The starting design is a nanobody, modelled with its CDR2 and CDR3 loops against a helix and the adjoining loop of its target, a site-specific recombinase from Actinomycetes. Every structure and outcome here is computed, and none has been confirmed by experiment.

Target sequence: MTAPRRRKPVAPANTVVAYLRVSTDEQAVSGLGIEAQRETIAQYAVRKGLTVIGEHVDAGISAKSLTGRPGALAALEAVRTGQAAGLLVAKMDRLSRSVHDGAGLMDEARHAGWALHFADLDIDTSTPAGEMAANVIISASQYERRLISQRTRDALAAKRARGDRLGRPSKTPPEVTRRIVADRAAGMSMRVIAETLTAEGVPTVRGAAVWSISTVQSVLKSQDAARLAPTGAASA

Starting binder: QLQLVESGGGLVQAGGSMRLSCAASRNVIDYVMGWHRQAPGKQRELVAKIYKRYTYYADSVKGRFTISRDNTKNTVYLQMNSLKVEDTAVYYCAASRFFTDPEYWGQGTQVTVSS

Here is the predicted structure of the unmutated complex.
Amino acid sequence: MTAPRRRKPVAPANTVVAYLRVSTDEQAVSGLGIEAQRETIAQYAVRKGLTVIGEHVDAGISAKSLTGRPGALAALEAVRTGQAAGLLVAKMDRLSRSVHDGAGLMDEARHAGWALHFADLDIDTSTPAGEMAANVIISASQYERRLISQRTRDALAAKRARGDRLGRPSKTPPEVTRRIVADRAAGMSMRVIAETLTAEGVPTVRGAAVWSISTVQSVLKSQDAARLAPTGAASA
Amino acid sequence: QLQLVESGGGLVQAGGSMRLSCAASRNVIDYVMGWHRQAPGKQRELVAKIYKRYTYYADSVKGRFTISRDNTKNTVYLQMNSLKVEDTAVYYCAASRFFTDPEYWGQGTQVTVSS
């Protein structure tokens, strides 16, 4: 049986937590750094009469960091537990890496009763206009996912028509390996991992458009993944 | 440590005007500055905020009150026009770094609007 909506007291409607993220490369580029995001968030919060009660930041970290996205997790926890009424980011791509994931968070906010704000788009999911925008974005994310799959298939077909050998052995890029290991440690099934990578158009090492469960399993059994995985994390 | 001192309050007849000042002890260019008020028996409420060129006003004061700042004097102003009896309250200056909850509060200045 699913419990009713959150049991904790609801925070005042104008309270939000801010989430900020930069990659190492973005820190080097003016206008993409943390200060630019703070400026955008401050302008939006003043204009909308919002009180920001917390700031959560994920700065770019080189390989070997033990922290994934603790800022994002903390910000989401605040709204999911009722400590804040909303979550505010400067741009959608600061919170999620894809339109699909962002649409999922918008849908969660709508159903759970907390507000998601994207300052650059002037979107507030708690308003009727924001609900309409969320519905449009959710529909567009489904359409874009289909287009990405088609483009990947077309690109691989073009390579095969030229006679390129897409299956030559090579190592999975470390960032892909890290992602698969992290997703598995977070409890995602190998099928969901494979479907997600396929939907996002991430090519396999051999250049195939479709990730299979066995391909994900092969990456998880690799020497590189073994160095990343905590002891006991490899359950099905 | 930031100190805020309000001034300019007092008694005014309904329909009249009054200007409040909030002097800050240091540069506040990077602060969100605001005015809040608390009427007798009521909770403190936001009146207006300013951050750089951006402003916000509560619906109850929009069109009548104007927040402004003079960064050379580290001072924030609240110009209150067309005052009503229901504007009677203690008015507090507040400051926060960028967008957090107000971290600093003044002592307050009484504004009384007589009918």
């Amino acid at each position: 049986m699913t419990a009713p909506r959150r049991r904790k007291p609801v925070a005042p409607a104008n309270t939000v937590v801010a989430y900020l993220r930069v990659s190492t490369d973005e820190q080097a580029v003016s206008g993409l750094g943390i200060e630019a995001q703070r400026e955008t968030i401050a302008q939006y919060a003043v204009r909308k009469g919002l009180t920001v009660i917390g700031e959560h930041v994920d700065a770019g970290i080189s390989a070997k960091s033990l922290t994934g996205r603790p800022g994002a997790l903390a910000a989401l926890e605040a709204v999911r537990t009722g400590q804040a009424a909303g979550l505010l980011v400067a741009k959608m791509d600061r919170l999620s890496r894809s339109v699909h994931d962002g649409a999922g968070l918008m849908d969660e906010a709508r159903h759970a009763g907390w507000a998601l704000h994207f300052a650059d788009l002037d979107i507030d999911t708690s308003t009727p206009a924001g609900e309409m925008a969320a519905n449009v974005i959710i529909s567009a994310s489904q359409y874009e996912r289909r287009l990405i799959s088609q483009r990947t298939r077309d690109a691989l077909a073009a390579k095969r028509a030229r006679g390129d050998r897409l299956g030559r052995p090579s190592k999975t890029p470390p960032e892909v390996t890290r992602r698969i290991v992290a997703d598995r440690a977070a409890g995602m099934s190998m099928r969901v991992i494979a479907e997600t990578l396929t939907a996002e158009g991430v090519p396999t090492v051999r250049g195939a458009a479709v990730w299979s469960i066995s391909t994900v399993q092969s990456v998880l059994k690799s020497q590189d993944a073994a160095r990343l995985a905590p002891t006991g994390a490899a359950s099905a | 440590q930031l100190q805020l001192v309000e001034s300019g309050g007092g008694l005014v007849q309904a329909g009249g005007s009054m200007r409040l000042s909030c002097a800050a002890s240091r540069n506040v260019i990077d602060y969100v500055m605001g005015w809040h008020r608390q009427a007798p028996g009521k909770q403190r409420e936001l009146v207006a905020k300013i951050y750089k060129r951006y402003t916000y006003y509560a619906d109850s004061v929009k069109g009548r009150f104007t927040i402004s700042r003079d960064n050379t004097k580290n001072t924030v102003y609240l110009q209150m026009n067309s005052l009503k009896v229901e504007d009677t309250a203690v008015y507090y200056c507040a400051a926060s770094r960028f967008f957090t909850d107000p971290e600093y509060w003044g002592q307050g200045t009484q504004v009384t609007v007589s009918s």

Numbering runs sequentially along each chain, with no antibody scheme, and mutations are always in the binder. In CDR2, binder Y51, K52 and Y54 make polar contacts with E39 and Q43 on the target helix, while binder K49 and Y56 reach the helix's end and the loop beyond. Binder V32, in CDR1, touches target V46. In CDR3, binder F98 and F99 lie against target R38 and A42, with F99 extending to target A18, I41, V52 and E55. Each design is made from the best one so far, the incumbent, and compared with it.

## Design 1: Y51->H

Q: Is Y51->H a gain-of-affinity mutation?

A: No, it reduces predicted affinity. Binder Y51 hydrogen-bonds to target E39 and lies along A42, Q43 and V46 of the same helix. With histidine, the binder cannot be placed reliably. The smaller ring may be unable to span that stretch.

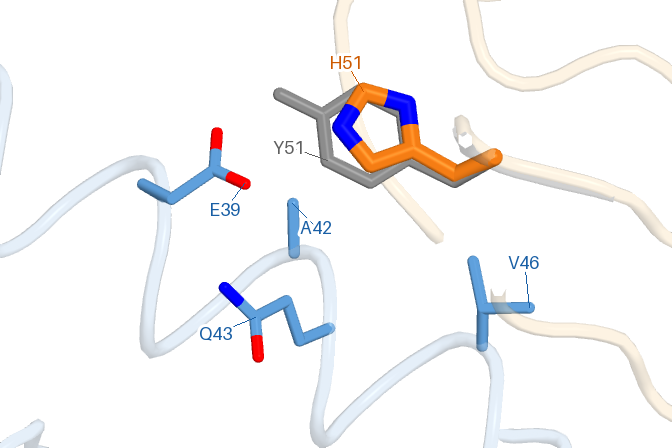
Y51->H is laid onto the earlier pose, with the old side chain gray, the new one orange, and target E39, A42, Q43 and V46 blue. Each close-up shows one of several predicted models, with close polar atoms joined by dashes; the description keeps to bonds found in a majority of the models.

## Design 2: P102->E

Q: What's the likely effect of P102->E?

A: A large gain in predicted binding, making this the incumbent. Neither residue at this CDR3 position holds a steady contact with the target. Elsewhere, binder F98 trades target R38 for A45 and V46, and binder K49 gains target G49. Removing proline's backbone constraint may let CDR3 settle differently, though the new charge could also matter.

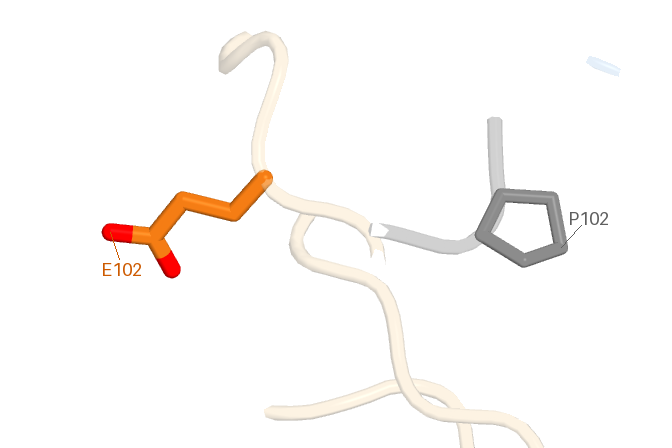
P102->E is shown with the old binder laid onto the new pose and no target residue near enough to draw.

## Design 3: F98->M

Q: Does F98->M reduce the binder's affinity for the target?

A: No, predicted affinity increases, and the mutation joins E102 in the incumbent. Methionine keeps the ring's contacts with target A42, A45 and V52 and gives up V46. A slimmer, flexible side chain may fit these small hydrophobic residues more comfortably.

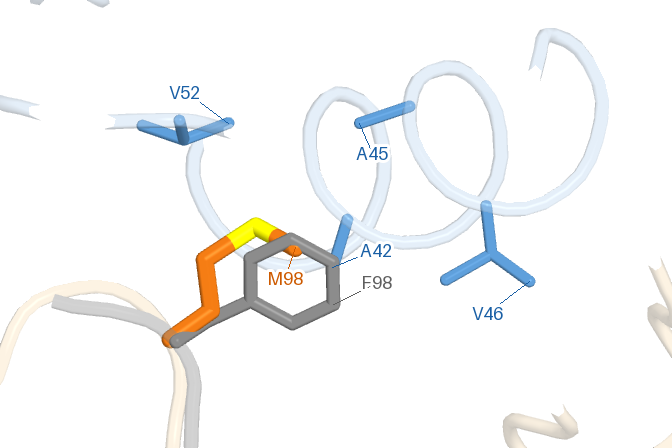
F98->M is shown beside target A42, A45, V46 and V52.

## Design 4: Y51->F

Q: If the Y51->F variant were built, would it beat the incumbent at binding?

A: Probably not; it is predicted to fall far short. The ring still meets target A42, Q43 and V46, but without the hydroxyl it loses all contact with target E39, including the hydrogen bond. This suggests that the carboxylate needs a hydrogen-bond donor.

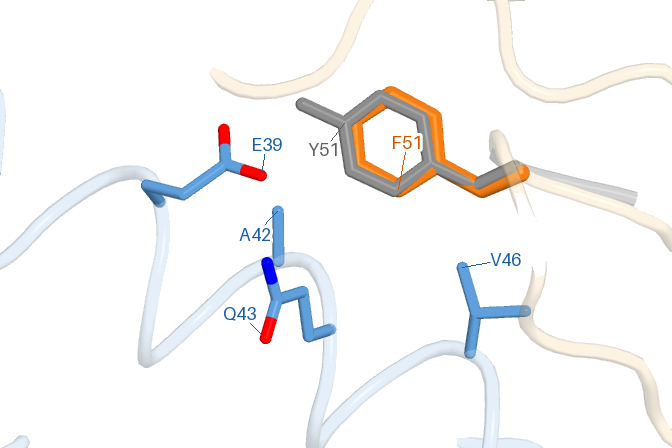
Y51->F is shown against target E39, A42, Q43 and V46.

## Design 5: F99->Y

Q: Is binding preserved in the F99->Y variant?

A: Yes, predicted binding is essentially preserved, and the incumbent stays. Tyrosine keeps target R38, I41, V52 and E55, adds A18, and hydrogen-bonds to the target backbone at R38 and V52. The pose shifts: binder Y54 takes over the bond to target E39 from binder Y51, and binder V32 leaves target V46. Gains and losses may cancel.

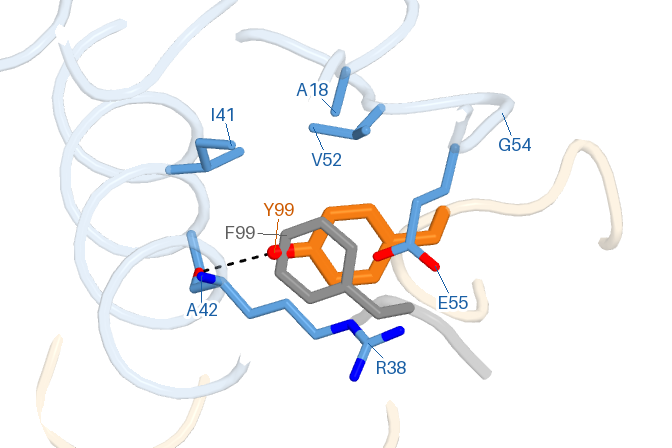
F99->Y is shown among target residues including A18, R38, I41, V52 and E55.

## Design 6: M98->V

Q: Is M98->V a gain or a loss for binding?

A: Seemingly neither; the prediction is a wash, so binder M98 stays. Valine holds target A42 and V52 but no longer reaches A45, a contact that appears dispensable.

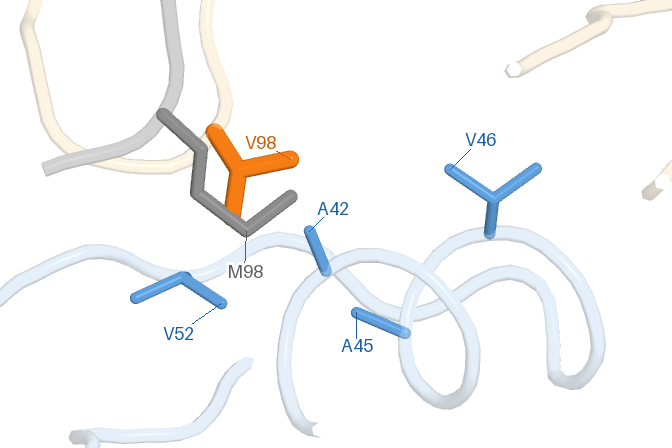
M98->V is shown near target A42, A45, V46 and V52.

## Design 7: Y57->E + M98->F + T100->G

Q: Is Y57->E + M98->F + T100->G a gain-of-affinity combination?

A: No, it sharply reduces predicted affinity. Binder positions 57 (CDR2) and 100 (CDR3) make no lasting target contact before or after. Binder F98 adds target I41 to methionine's contacts, while binder Y51 loses its packing against target E39 and Q43. Phenylalanine already trailed methionine, and glycine may loosen the loop, but the blame cannot be divided.

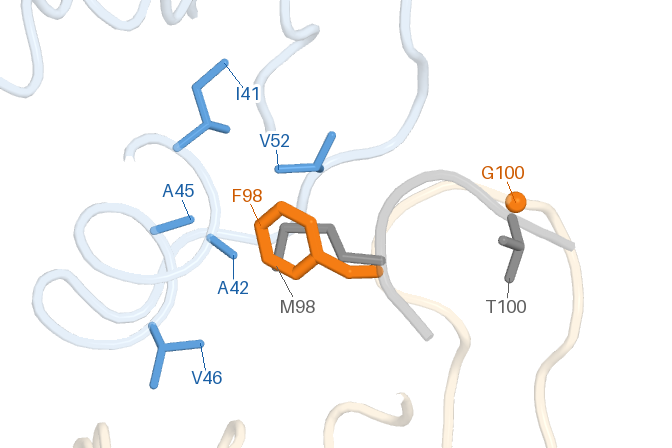
M98->F + T100->G is shown with target I41, A42, A45, V46 and V52.

## Design 8: F99->T

Q: What's the likely effect of F99->T?

A: A large loss in predicted binding. Binder F99 lies among target R38, I41, V52 and E55, and with threonine no dependable pose emerges. A short polar side chain probably cannot cover the two hydrophobic residues and the carbon stems of the charged ones.

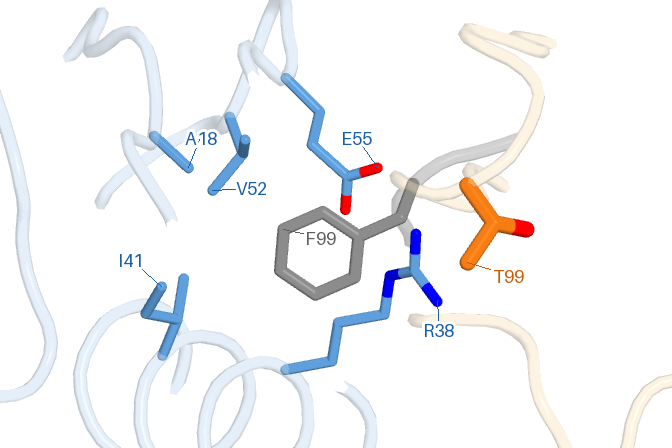
F99->T is shown with target A18, R38, I41, V52 and E55.

## Design 9: Y51->D

Q: Does Y51->D reduce the binder's affinity?

A: Yes, computed affinity drops steeply, and the binder's placement becomes uncertain. Aspartate removes the ring that covers target A42, Q43 and V46. It would also put a negative charge near target E39 in place of a hydrogen-bond donor, which plausibly adds repulsion.

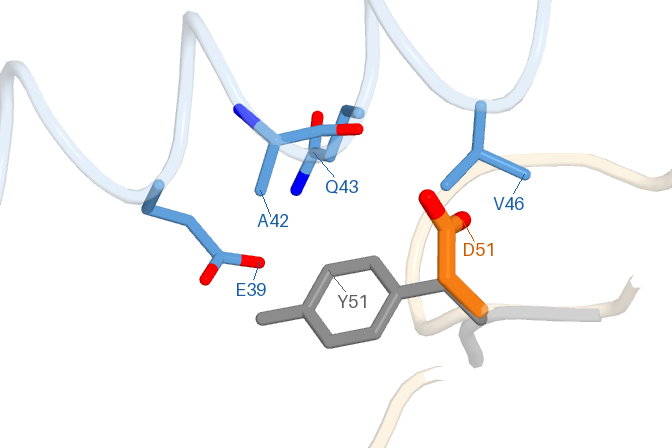
Y51->D is laid onto the earlier pose beside target E39, A42, Q43 and V46.

## Design 10: V32->L + K49->F + F99->Y

Q: If V32->L + K49->F + F99->Y were built, would it outbind the incumbent?

A: Probably not; it is expected to fall far short, and it finds no convincing pose. In the incumbent, binder V32 and K49 both touch target V46, and the lysine hydrogen-bonds to the backbone of target L50, which a phenyl ring cannot do. F99->Y alone is neutral, so suspicion falls on the other mutations or on the combination.

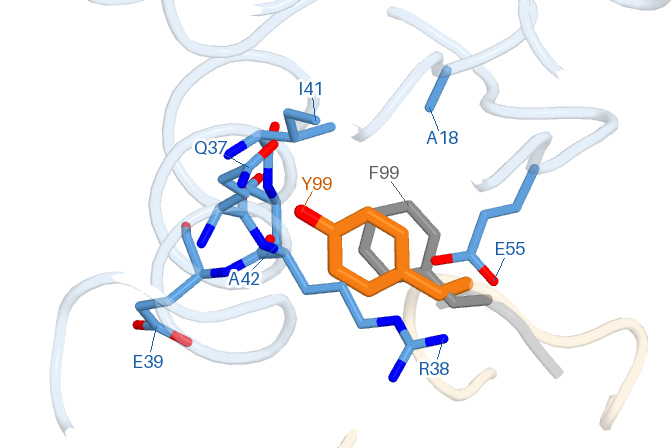
F99->Y is laid onto the earlier pose among target residues including A18, R38, I41 and E55.

## Design 11: K49->V + K52->N + Y56->H

Q: Is binding preserved with K49->V + K52->N + Y56->H?

A: No, predicted binding is greatly reduced. Gone are binder K49's bond to the target L50 backbone, binder K52's salt bridge with target E39, and binder Y56's contact with target K48 and G49. The nanobody sits differently, its V49 against target M132 and V136, its H56 hydrogen-bonded to target N135, and its N52 without a steady partner. The original residues probably help locate CDR2, though their separate shares are unknown.

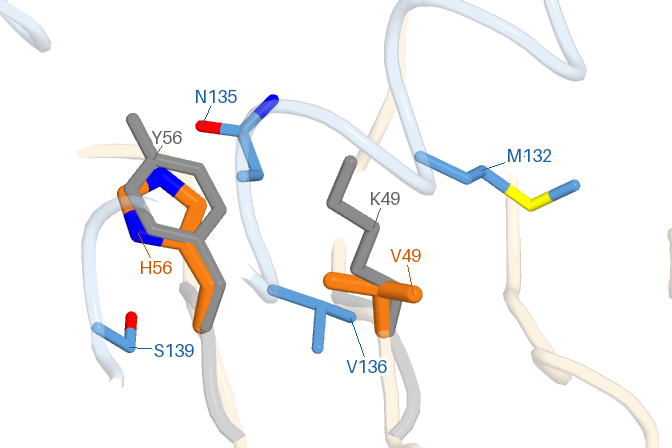
K49->V + Y56->H is shown near target M132, N135, V136 and S139, with the old binder laid onto the new pose.

## Design 12: F99->D

Q: Would you call F99->D a gain or a loss for binding?

A: Seemingly a heavy loss, as modelled, with no trustworthy pose. Aspartate lacks the ring that covers target I41 and V52, and target E55 may repel it despite the nearby R38. Alongside the threonine and tyrosine results, this points to a need for an aromatic residue.

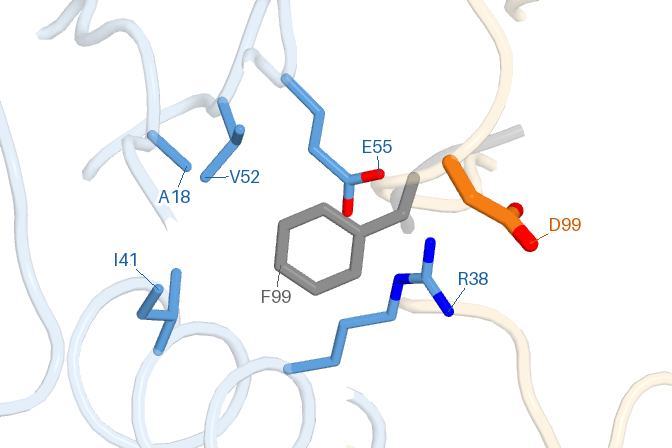
F99->D is shown with target A18, R38, I41, V52 and E55.

## Design 13: Y54->R

Q: Is Y54->R a gain-of-affinity mutation?

A: No, predicted affinity is about unchanged, and binder Y54 stays. Arginine still touches target Q43 but loses the hydrogen bond to it, and it reaches target V46 and R47. The added contact may be offset by the lost bond and by R47's like charge.

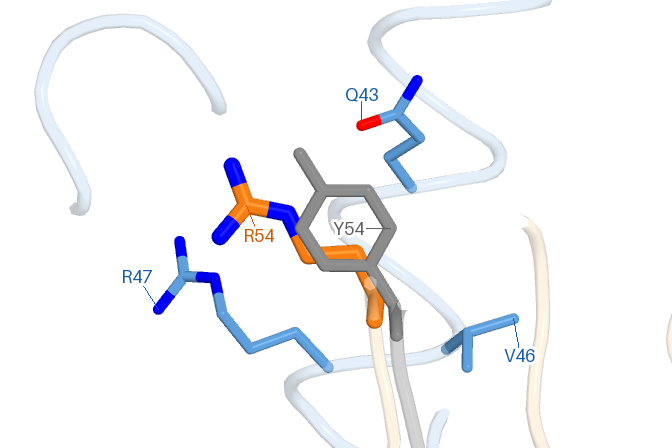
Y54->R is shown beside target Q43, V46 and R47.

## Design 14: T55->I

Q: What's the likely effect of T55->I?

A: No real change in predicted binding, so the incumbent stands. Both side chains at this CDR2 position only graze target V46 and R47, so the extra hydrophobic surface probably has little to rest against.

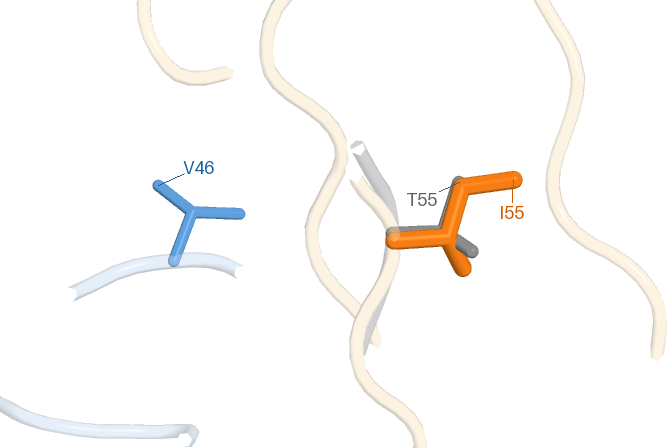
T55->I is shown near target V46.

## Design 15: K49->E

Q: Does K49->E reduce the binder's affinity?

A: Yes, predicted affinity falls sharply, and the pose is no longer well defined. Binder K49 lies against target V46 and G49 and hydrogen-bonds to the target L50 backbone. Exposed carbonyls around a helix's C-terminal end generally suit a positive donor, which may explain why glutamate fares badly.

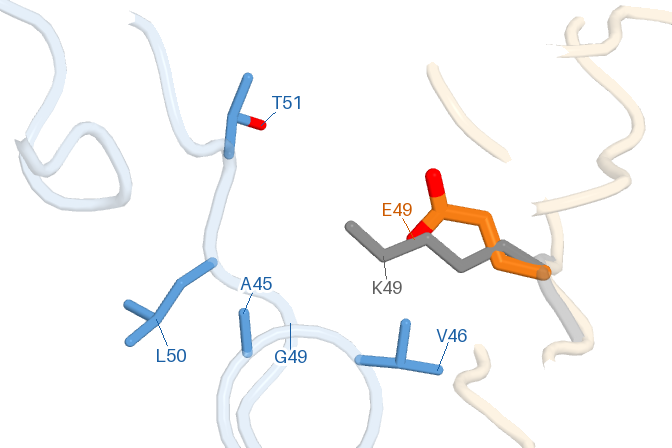
K49->E is laid onto the earlier pose beside target A45, V46, G49, L50 and T51.

## Design 16: S96->N + T100->S + D101->P

Q: If S96->N + T100->S + D101->P were built, would it beat the incumbent?

A: Most likely, yes; predicted binding improves, and all three mutations enter the incumbent. None of these CDR3 positions previously holds a steady contact. Now binder N96 touches target T51, binder S100 forms a backbone-to-backbone hydrogen bond with target V52, and binder P101 rests on target I53. CDR3 seems to gain by lying along the target loop, though no single mutation can be credited.

Elsewhere, binder framework residue L46 meets target G49, and binder V32 leaves target V46. Binder Y54 also replaces Y51 as the hydrogen-bond partner of target E39.

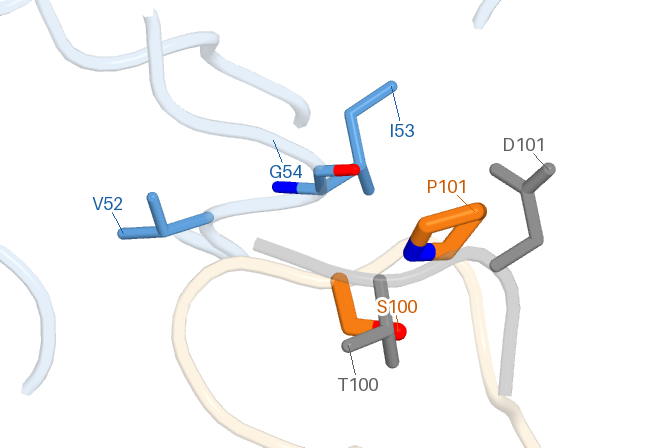
T100->S + D101->P is shown beside target V52, I53 and G54, with the old binder laid onto the new pose.

## Design 17: S100->T

Q: Is binding preserved in the S100->T variant?

A: Yes, modelled binding is essentially preserved, and binder S100 stays. Threonine makes the same bond to target V52, which uses only backbone atoms. This reversal suggests that the preceding gain comes from binder N96, P101 or both.

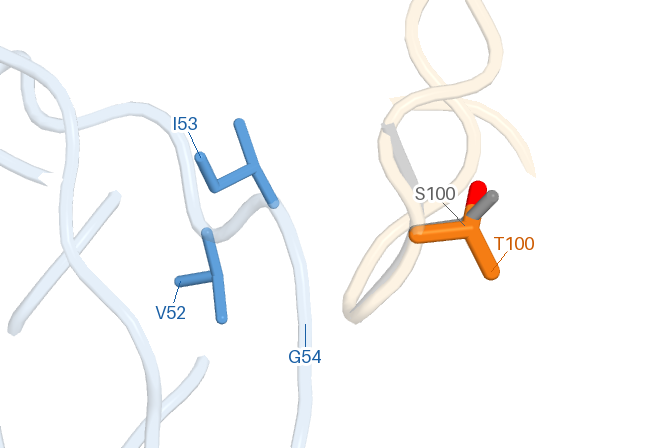
S100->T is shown beside target V52, I53 and G54.

## The final incumbent

Design 16 is the best overall, with far better predicted binding than the start. It carries S96->N + F98->M + T100->S + D101->P + P102->E.

Final binder: QLQLVESGGGLVQAGGSMRLSCAASRNVIDYVMGWHRQAPGKQRELVAKIYKRYTYYADSVKGRFTISRDNTKNTVYLQMNSLKVEDTAVYYCAANRMFSPEEYWGQGTQVTVSS

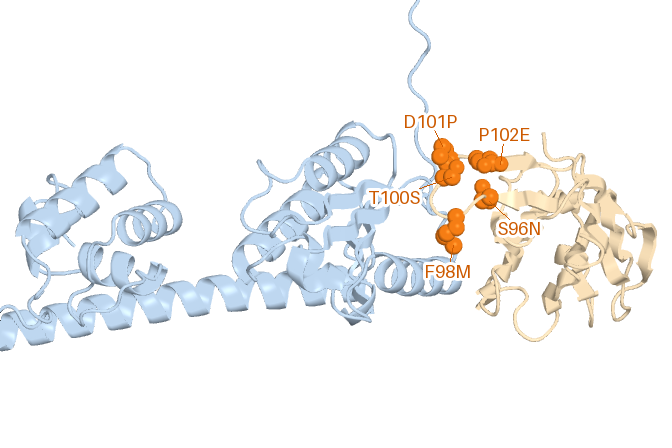
The final complex shows the target in pale blue and the binder in pale orange, with side chains that differ from the start as orange spheres.

## What this target wants

The predictions favor a binder that holds the target helix with CDR2 and follows the adjoining loop with CDR3. In CDR2, they favor lysine at 49 for the target L50 backbone and tyrosine at 51 along the helix. Target E39 is met by binder K52 and a tyrosine hydrogen bond, from either Y51 or Y54. Both tyrosines were tested only before Y54 took that role, so its tolerance of arginine may not carry over.

In CDR3, the predictions favor an aromatic ring at 99 against target I41 and V52, and an aliphatic residue, methionine or valine, at 98. Serine and threonine serve equally at 100, alongside binder N96 and P101. Glutamate is strongly preferred to proline at 102, even without a steady target contact.

They disfavor small polar or acidic residues at binder 99, histidine, phenylalanine or aspartate at 51, a negative charge at 49, and replacing binder K49, K52 and Y56 together.